Researcher: A phenylalanine on a helix, flanked by glutamates, marks this site on a NifU family protein from Oscillibacter. The target sequence is: MEKRVKDLIAEINSFTSEGGFSVKFIALTAENVVKLRLEGPEVAAAQATMKSVIEQMAKTYMPEISGLEFV

The starting nanobody, numbered sequentially rather than by an antibody scheme, is: QVQLVESGGGLVQTGDSLRLSCAASGRTSNIILQGWFRQAPGKERELVAAIVLRTGRPYYADFAKGRFTISRDNAKNMLYLRMSSLKPEDTAVYYCAALVRVRRGGRPYLEFYWGQGTQVTVSS

Backbone model:
Amino acid sequence: MEKRVKDLIAEINSFTSEGGFSVKFIALTAENVVKLRLEGPEVAAAQATMKSVIEQMAKTYMPEISGLEFV
Amino acid sequence: QVQLVESGGGLVQTGDSLRLSCAASGRTSNIILQGWFRQAPGKERELVAAIVLRTGRPYYADFAKGRFTISRDNAKNMLYLRMSSLKPEDTAVYYCAALVRVRRGGRPYLEFYWGQGTQVTVSS
């Protein structure tokens, strides 16, 4: 679990860092929801579309998750 | 600014294959991720597949796994979606999208750019 979270964060940061943003892992809930924080200026406009992409990335590393939230 | 133009859509029969293409132009060096999204009548636009340019790793929606393949020709700035075993429920407008690093007021932002879409219709 911890290794897969690290691998997911590294994959996301591999492209978000080029925009000056960073991703932090916040939690994996009891309902198997992954909670992430995307930090950077003015992220909200792209965040909804990015959520669907990042959710599929997360399911690749952690097939058991039920979803993903940005907090 | 990035411009995306899709092609390759059309009317096909259940079980057919199609290959969609997306030509990118403009400030393409700022593209960090590309993907295909689709929108059926009365439904929300949904992810089909995405590819991270730096790693080349593809990611697929559940309905696409095993049937669709996303790929990219980096030298030509061409994105592809090979669709096989097409079903009537795959009928939609398919959009090419690019996540682009942009700067406003000296600050970096991530922004999606969209093509105009190409219609895929799968008849039974």

Modeller: Every structure and binding effect here is computed, and none is an experimental observation. Initially, all three of the nanobody's CDR loops meet target Phe15, while its framework rests against the helix carrying target Thr49 and Val53.

Researcher: Would a nanobody with Arg57His, Tyr59Phe and Leu99Gly lose grip on the target?

Modeller: Yes, its predicted grip loosens. In CDR2, His57 rests against target Tyr61, but Phe59 lacks the hydroxyl that hydrogen-bonds to target Glu11. In CDR3, Gly99 gives up leucine's contacts with target Phe15 and Met50. Either loss could matter.

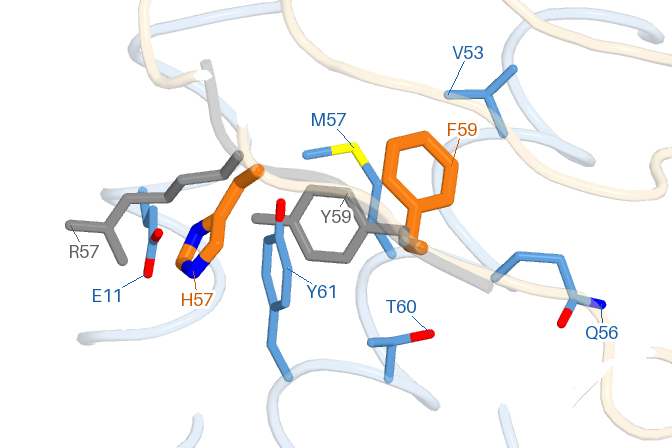
Tyr59Phe and Arg57His near target Glu11, Met57 and Tyr61, with old side chains gray, new ones orange and target residues blue. Only one of the repeated predictions is pictured each time, with dashes for its possible hydrogen bonds; the discussion ignores those that don't recur across predictions.

Researcher: In what direction, if any, would Arg57Asp, Leu110Gly and Phe112Ile move binding?

Modeller: Sharply downward in the prediction, with no reliable bound arrangement. CDR3's Leu110 normally covers target Thr16, Gly19, Phe21 and Met50, and Phe112 covers target Ala46, Thr49 and Met50. Shrinking both plausibly removes too much nonpolar surface, though Asp57 could also repel target Glu11.

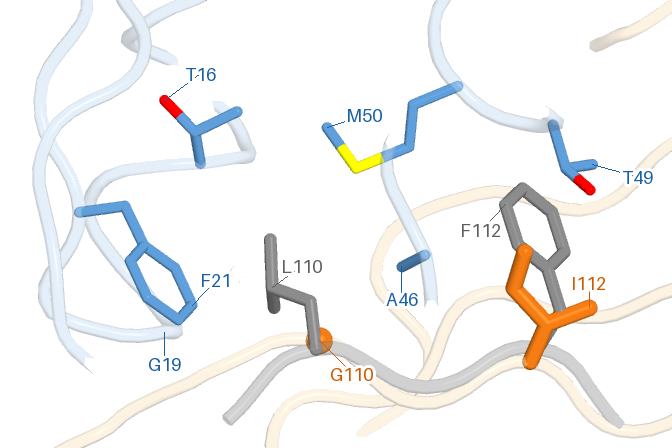
Leu110Gly and Phe112Ile, overlaid on the earlier pose, beside target Phe21, Thr49 and Met50.

Researcher: What would you expect Leu33Tyr and Pro108Gly to do to binding strength?

Modeller: I would expect much weaker binding, and the mutant cannot be placed confidently. Tyrosine may be too bulky where CDR1's Leu33 meets target Phe15, while glycine may slacken CDR3 where Pro108 touches target Gly19.

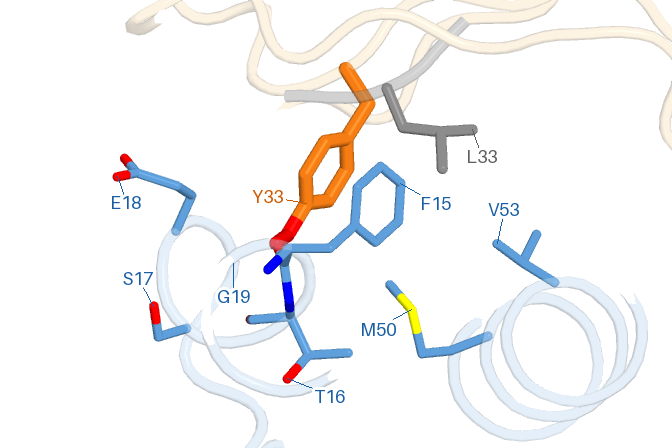
Leu33Tyr with target Phe15, Met50 and Val53.

Researcher: Would the Val52Trp, Pro108Ile mutant bind less well than the current lead?

Modeller: Yes, far less well as modelled, with no dependable pose. CDR2's small Val52 sits against target Phe15, where tryptophan may not fit. The replacement of proline beside target Gly19 could also contribute.

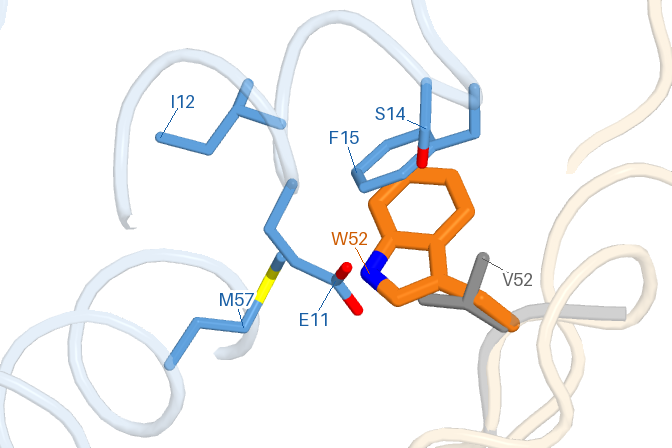
Val52Trp, overlaid on the earlier pose, near target Glu11, Phe15 and Met57.

Researcher: Is Arg54Met with Phe112Gln worth synthesizing for tighter binding?

Modeller: No, it is predicted to bind worse. CDR2's Met54 touches target Ser14 but loses arginine's hydrogen bond to that backbone. Gln112 trades aromatic packing for a hydrogen bond to target Thr49, perhaps a poor exchange. The salt bridge from binder Arg101 to target Glu18 also disappears.

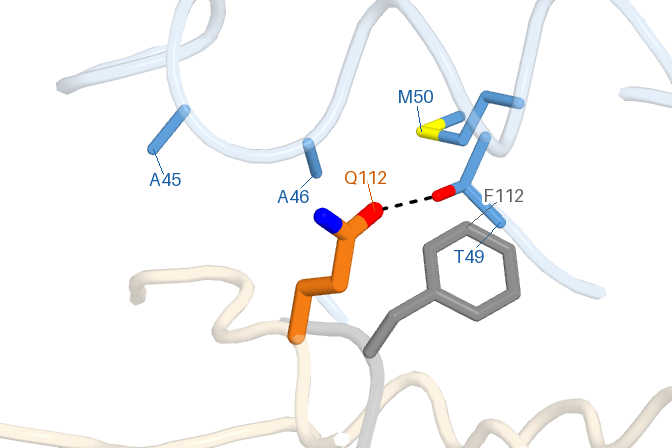
Phe112Gln beside target Ala46, Thr49 and Met50.

Researcher: Do Thr55Ser and Glu111Asp make the binder less effective?

Modeller: No, the prediction makes it more effective, and this becomes the current lead. The contacts do not explain why. In CDR2, threonine's hydrogen bond to target Glu11 gives way to a glancing touch, and neither acid at CDR3 position 111 steadily engages the target.

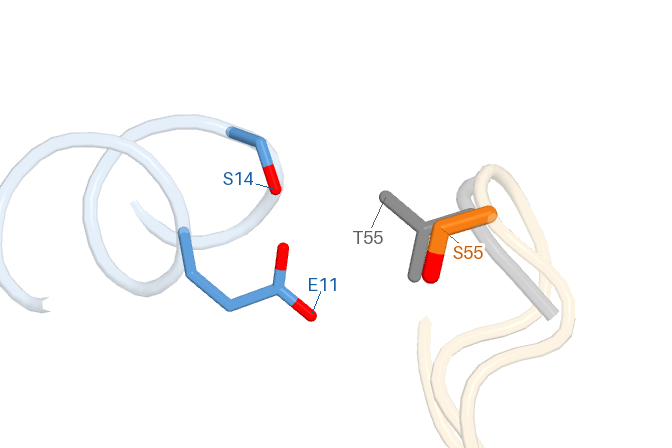
Thr55Ser with target Glu11 and Ser14.

Researcher: Would adding Arg54Phe, Arg101Lys and Pro108Leu loosen that lead's grip?

Modeller: Yes, the modelled grip loosens. CDR3's Lys101 still touches target Glu18 but loses the salt bridge, suggesting that charge alone cannot replace arginine's reach and geometry. Phe54 loses arginine's faint contacts with target Ser14 and Glu18, while Leu108 stays against target Gly19.

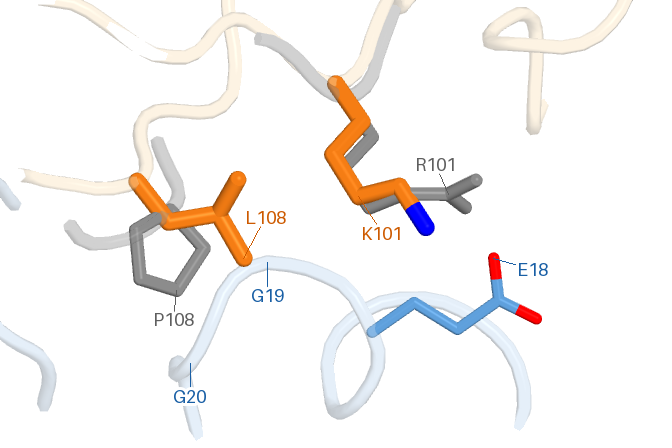
Pro108Leu and Arg101Lys beside target Glu18, Gly19 and Gly20.

Researcher: Which way, if at all, would Tyr59Ile and Leu110Tyr move binding?

Modeller: Steeply downward by prediction, leaving the pose uncertain. Ile59 cannot supply tyrosine's hydrogen bond to target Glu11. Tyr110 may crowd the surface that leucine fills at target Thr16, Gly19 and Phe21.

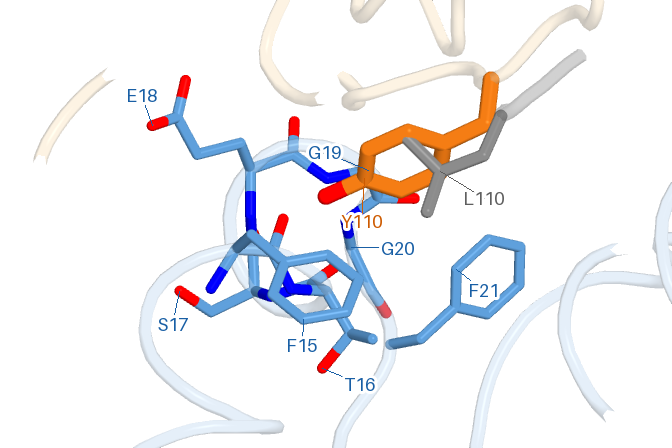
Leu110Tyr, overlaid on the earlier pose, near target Thr16, Gly19 and Phe21.

Researcher: What should Leu33Met and Leu110Phe do to binding strength?

Modeller: They are expected to weaken it greatly, and no trustworthy pose emerges. Another ring at binder position 110 fares badly, which suggests limited room near target Gly19. However, the more flexible methionine could also disturb packing against target Phe15.

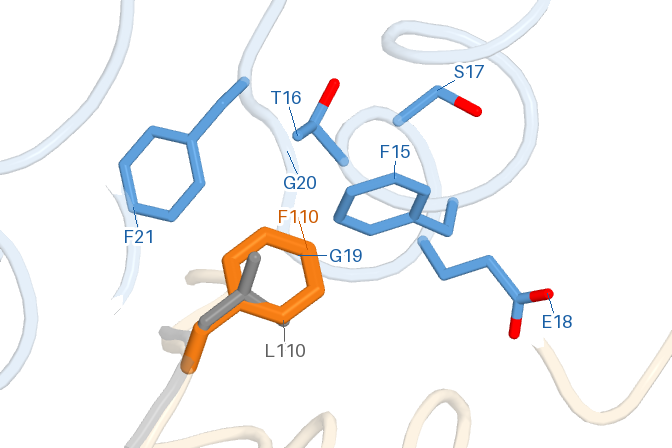
Leu110Phe, overlaid on the earlier pose, near target Phe15, Gly19 and Phe21.

Researcher: Would Tyr59Trp with Tyr109Ile bind less well than the current lead?

Modeller: Yes, predicted binding is far poorer. Trp59 keeps contact with target Met57, Thr60 and Tyr61 and reaches target Leu8, but loses the hydrogen bond to target Glu11. CDR3's Ile109 still touches target Glu42. Extra bulk seems no substitute for the hydroxyl at 59, although the substitutions are not separated.

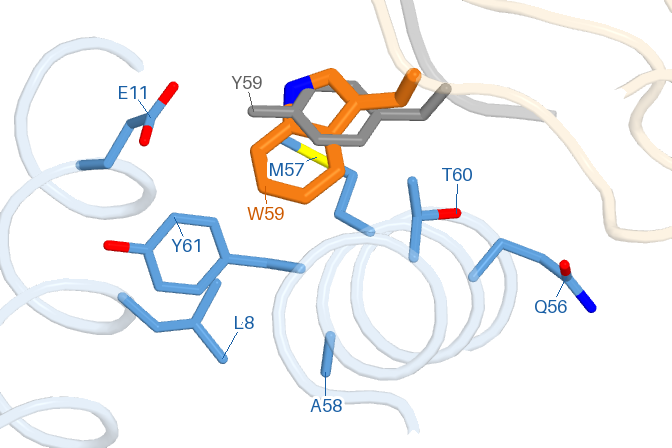
Tyr59Trp among target Leu8, Glu11, Met57 and Tyr61.

Researcher: Is the Arg57Gly, Leu99Gln, Tyr109Phe mutant worth making for tighter binding?

Modeller: No, its computed binding is far worse and its placement unreliable. Gln99 puts a polar amide where leucine meets target Phe15, a plausible cause. Arg57 only grazes the target and Phe109 retains the ring that meets target Glu42, but neither substitution can be cleared.

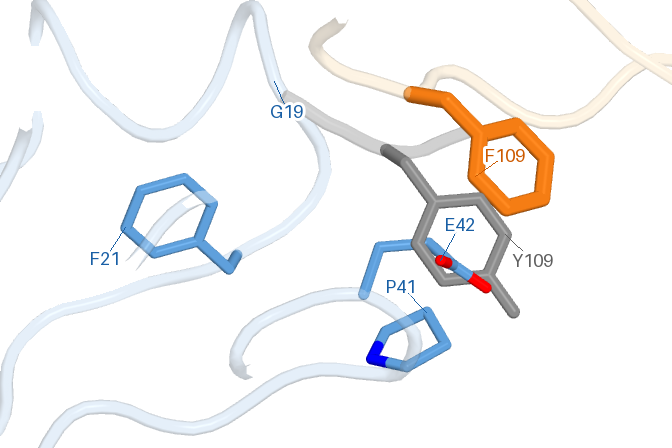
Tyr109Phe near target Phe21, Pro41 and Glu42.

Researcher: Do Pro108Thr and Leu110Ala render the binder less effective?

Modeller: No, it is more effective as modelled, so both join the current lead. Thr108 keeps proline's contact with target Gly19. Ala110 lets go of target Thr16 but stays against Gly19 and Phe21, and its backbone now hydrogen-bonds to that glycine's backbone, perhaps through a closer approach. Binder Asp62 also gains a salt bridge to target Lys59.

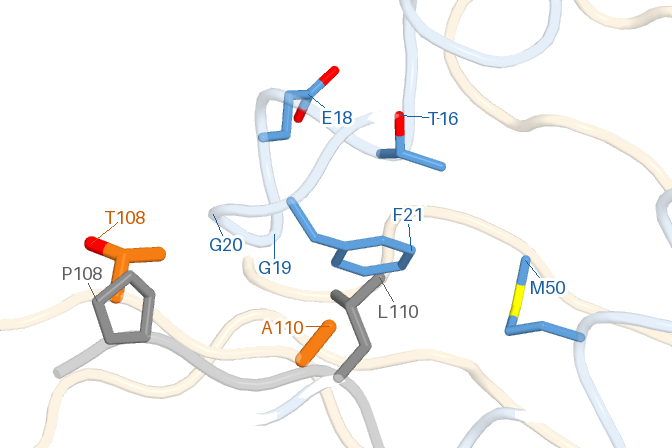
Leu110Ala and Pro108Thr beside target Thr16, Gly19 and Phe21.

Researcher: Would a Leu33Gly, Arg107Tyr mutant lose grip?

Modeller: Yes, its predicted grip loosens severely, with no convincing pose. Gly33 removes the side chain that meets target Phe15. CDR3's Arg107 has no stable target contact in this lead, but replacing it could still affect the loop.

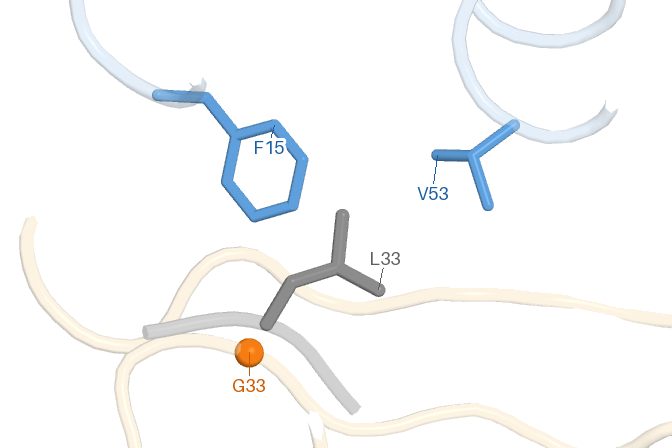
Leu33Gly with target Phe15 and Val53.

Researcher: In what direction, if any, would Ile32Lys, Val102Leu and Ala110Leu move binding?

Modeller: Predicted binding stays about level, so the current lead stands. CDR1's Lys32 gains a salt bridge to target Glu18 but leaves target Phe15. Leu110 regains target Thr16 but loses the backbone hydrogen bond, and CDR3 position 102 makes no steady contact either way. Gains and losses may cancel.

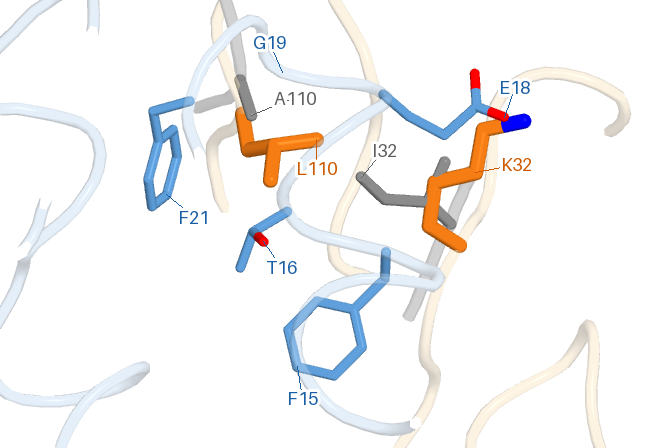
Ala110Leu and Ile32Lys near target Phe15, Thr16, Glu18 and Gly19.

Researcher: What would you expect from Ile32Lys with Gln34Met?

Modeller: I would expect far weaker binding. Lys32 leaves target Phe15 and touches target Glu18 without a salt bridge. The pose shifts, and binder Ser55 loses the hydrogen bond it makes to target Glu11 in the current lead. CDR1 position 34 has no lasting target contact before or after, so any effect there is probably indirect.

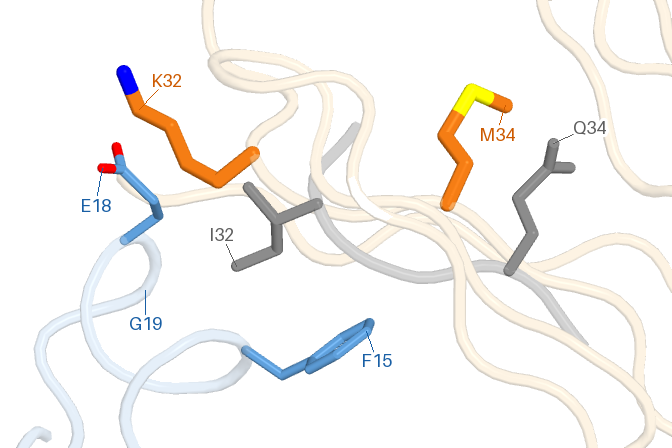
Ile32Lys and Gln34Met with target Phe15, Glu18 and Gly19.

Researcher: Would Ser55Lys with Arg107Tyr bind less well than the current lead?

Modeller: Yes, much less well by prediction. Despite its positive charge, Lys55 loses serine's hydrogen bond to target Glu11 and merely brushes target Ser14, so it may be too long. Tyr107 gains no steady contact, and binder Arg101 stops packing against target Glu18.

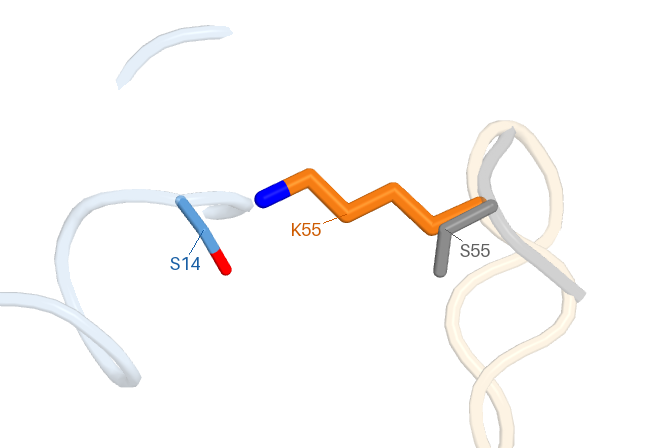
Ser55Lys near target Ser14, with the old binder overlaid on the new pose.

Researcher: Is Leu33Glu with Ser55Arg worth synthesizing for tighter binding?

Modeller: No, it is predicted to bind far worse, without a credible pose. Glu33 brings a charge to the nonpolar contact with target Phe15, and Arg55 puts a long side chain where serine bonds to target Glu11. Either could be responsible.

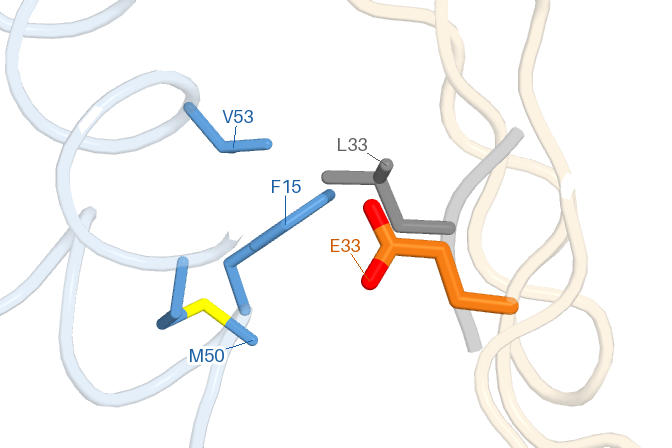
Leu33Glu near target Phe15, Met50 and Val53.

Researcher: Do Ile32Lys, Gln34Met and Ala110Leu together make the binder less effective?

Modeller: No, it is predicted to be more effective and becomes the current lead. Lys32 forms the salt bridge to target Glu18 while keeping contact with target Phe15. Leu110 gives up alanine's backbone hydrogen bond and contact with target Phe21, but lies against target Phe15, Gly19 and Met50. Met34 still makes no steady contact.

Only Ala110Leu separates this from the far poorer Ile32Lys, Gln34Met mutant, so leucine helps in this background, possibly by steadying the pose. Since alanine is part of an earlier gain, the preferred residue seems to depend on its companions.

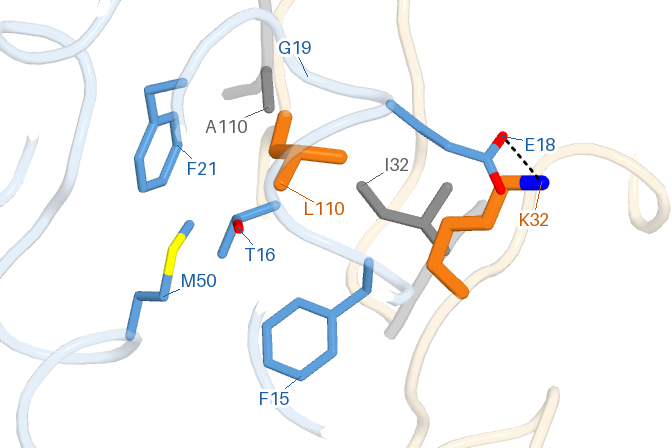
Ala110Leu and Ile32Lys among target Phe15, Glu18, Gly19 and Met50.

Researcher: Which design is best overall?

Modeller: That last mutant, which is predicted to bind far better than the start. It carries Ile32Lys, Gln34Met, Thr55Ser, Pro108Thr and Glu111Asp, with position 110 back at leucine: QVQLVESGGGLVQTGDSLRLSCAASGRTSNIKLMGWFRQAPGKERELVAAIVLRSGRPYYADFAKGRFTISRDNAKNMLYLRMSSLKPEDTAVYYCAALVRVRRGGRTYLDFYWGQGTQVTVSS

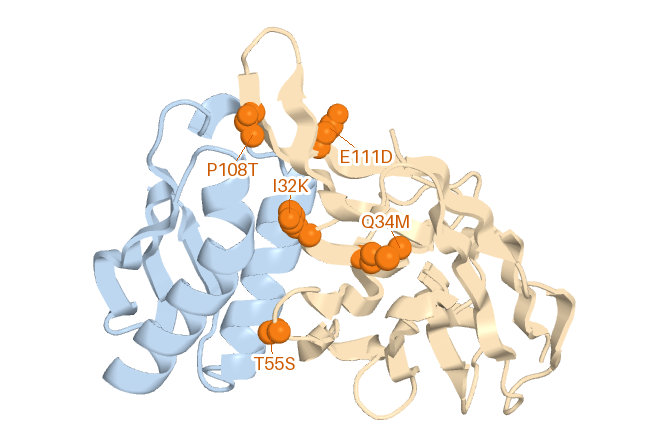
The final complex, with the target pale blue, the binder pale orange and side chains that differ from the start as orange spheres.

Researcher: What does this target want from a binder?

Modeller: The predictions favor aliphatic side chains around target Phe15, supplied by binder Leu33, Val52, Leu99 and Leu110. Beside them, binder Phe37, Phe112 and Trp114 give aromatic cover to target Thr49. Around that core, they favor Lys32 and Arg101 pairing with target Glu18, and hydroxyls on a small residue at 55 and tyrosine at 59 reaching target Glu11. In the final model, binder Arg57, Arg107 and Asp111 add polar links to target Tyr61, Glu42 and Gln47, respectively.

They disfavor replacing binder Leu33, Tyr59, Leu99 or Phe112, and placing tryptophan at 52, long basic residues at 55, or glycine or aromatic rings at 110. Because the substitutions come in groups, most of these preferences are inferences, and each is best judged alongside the rest of the sequence.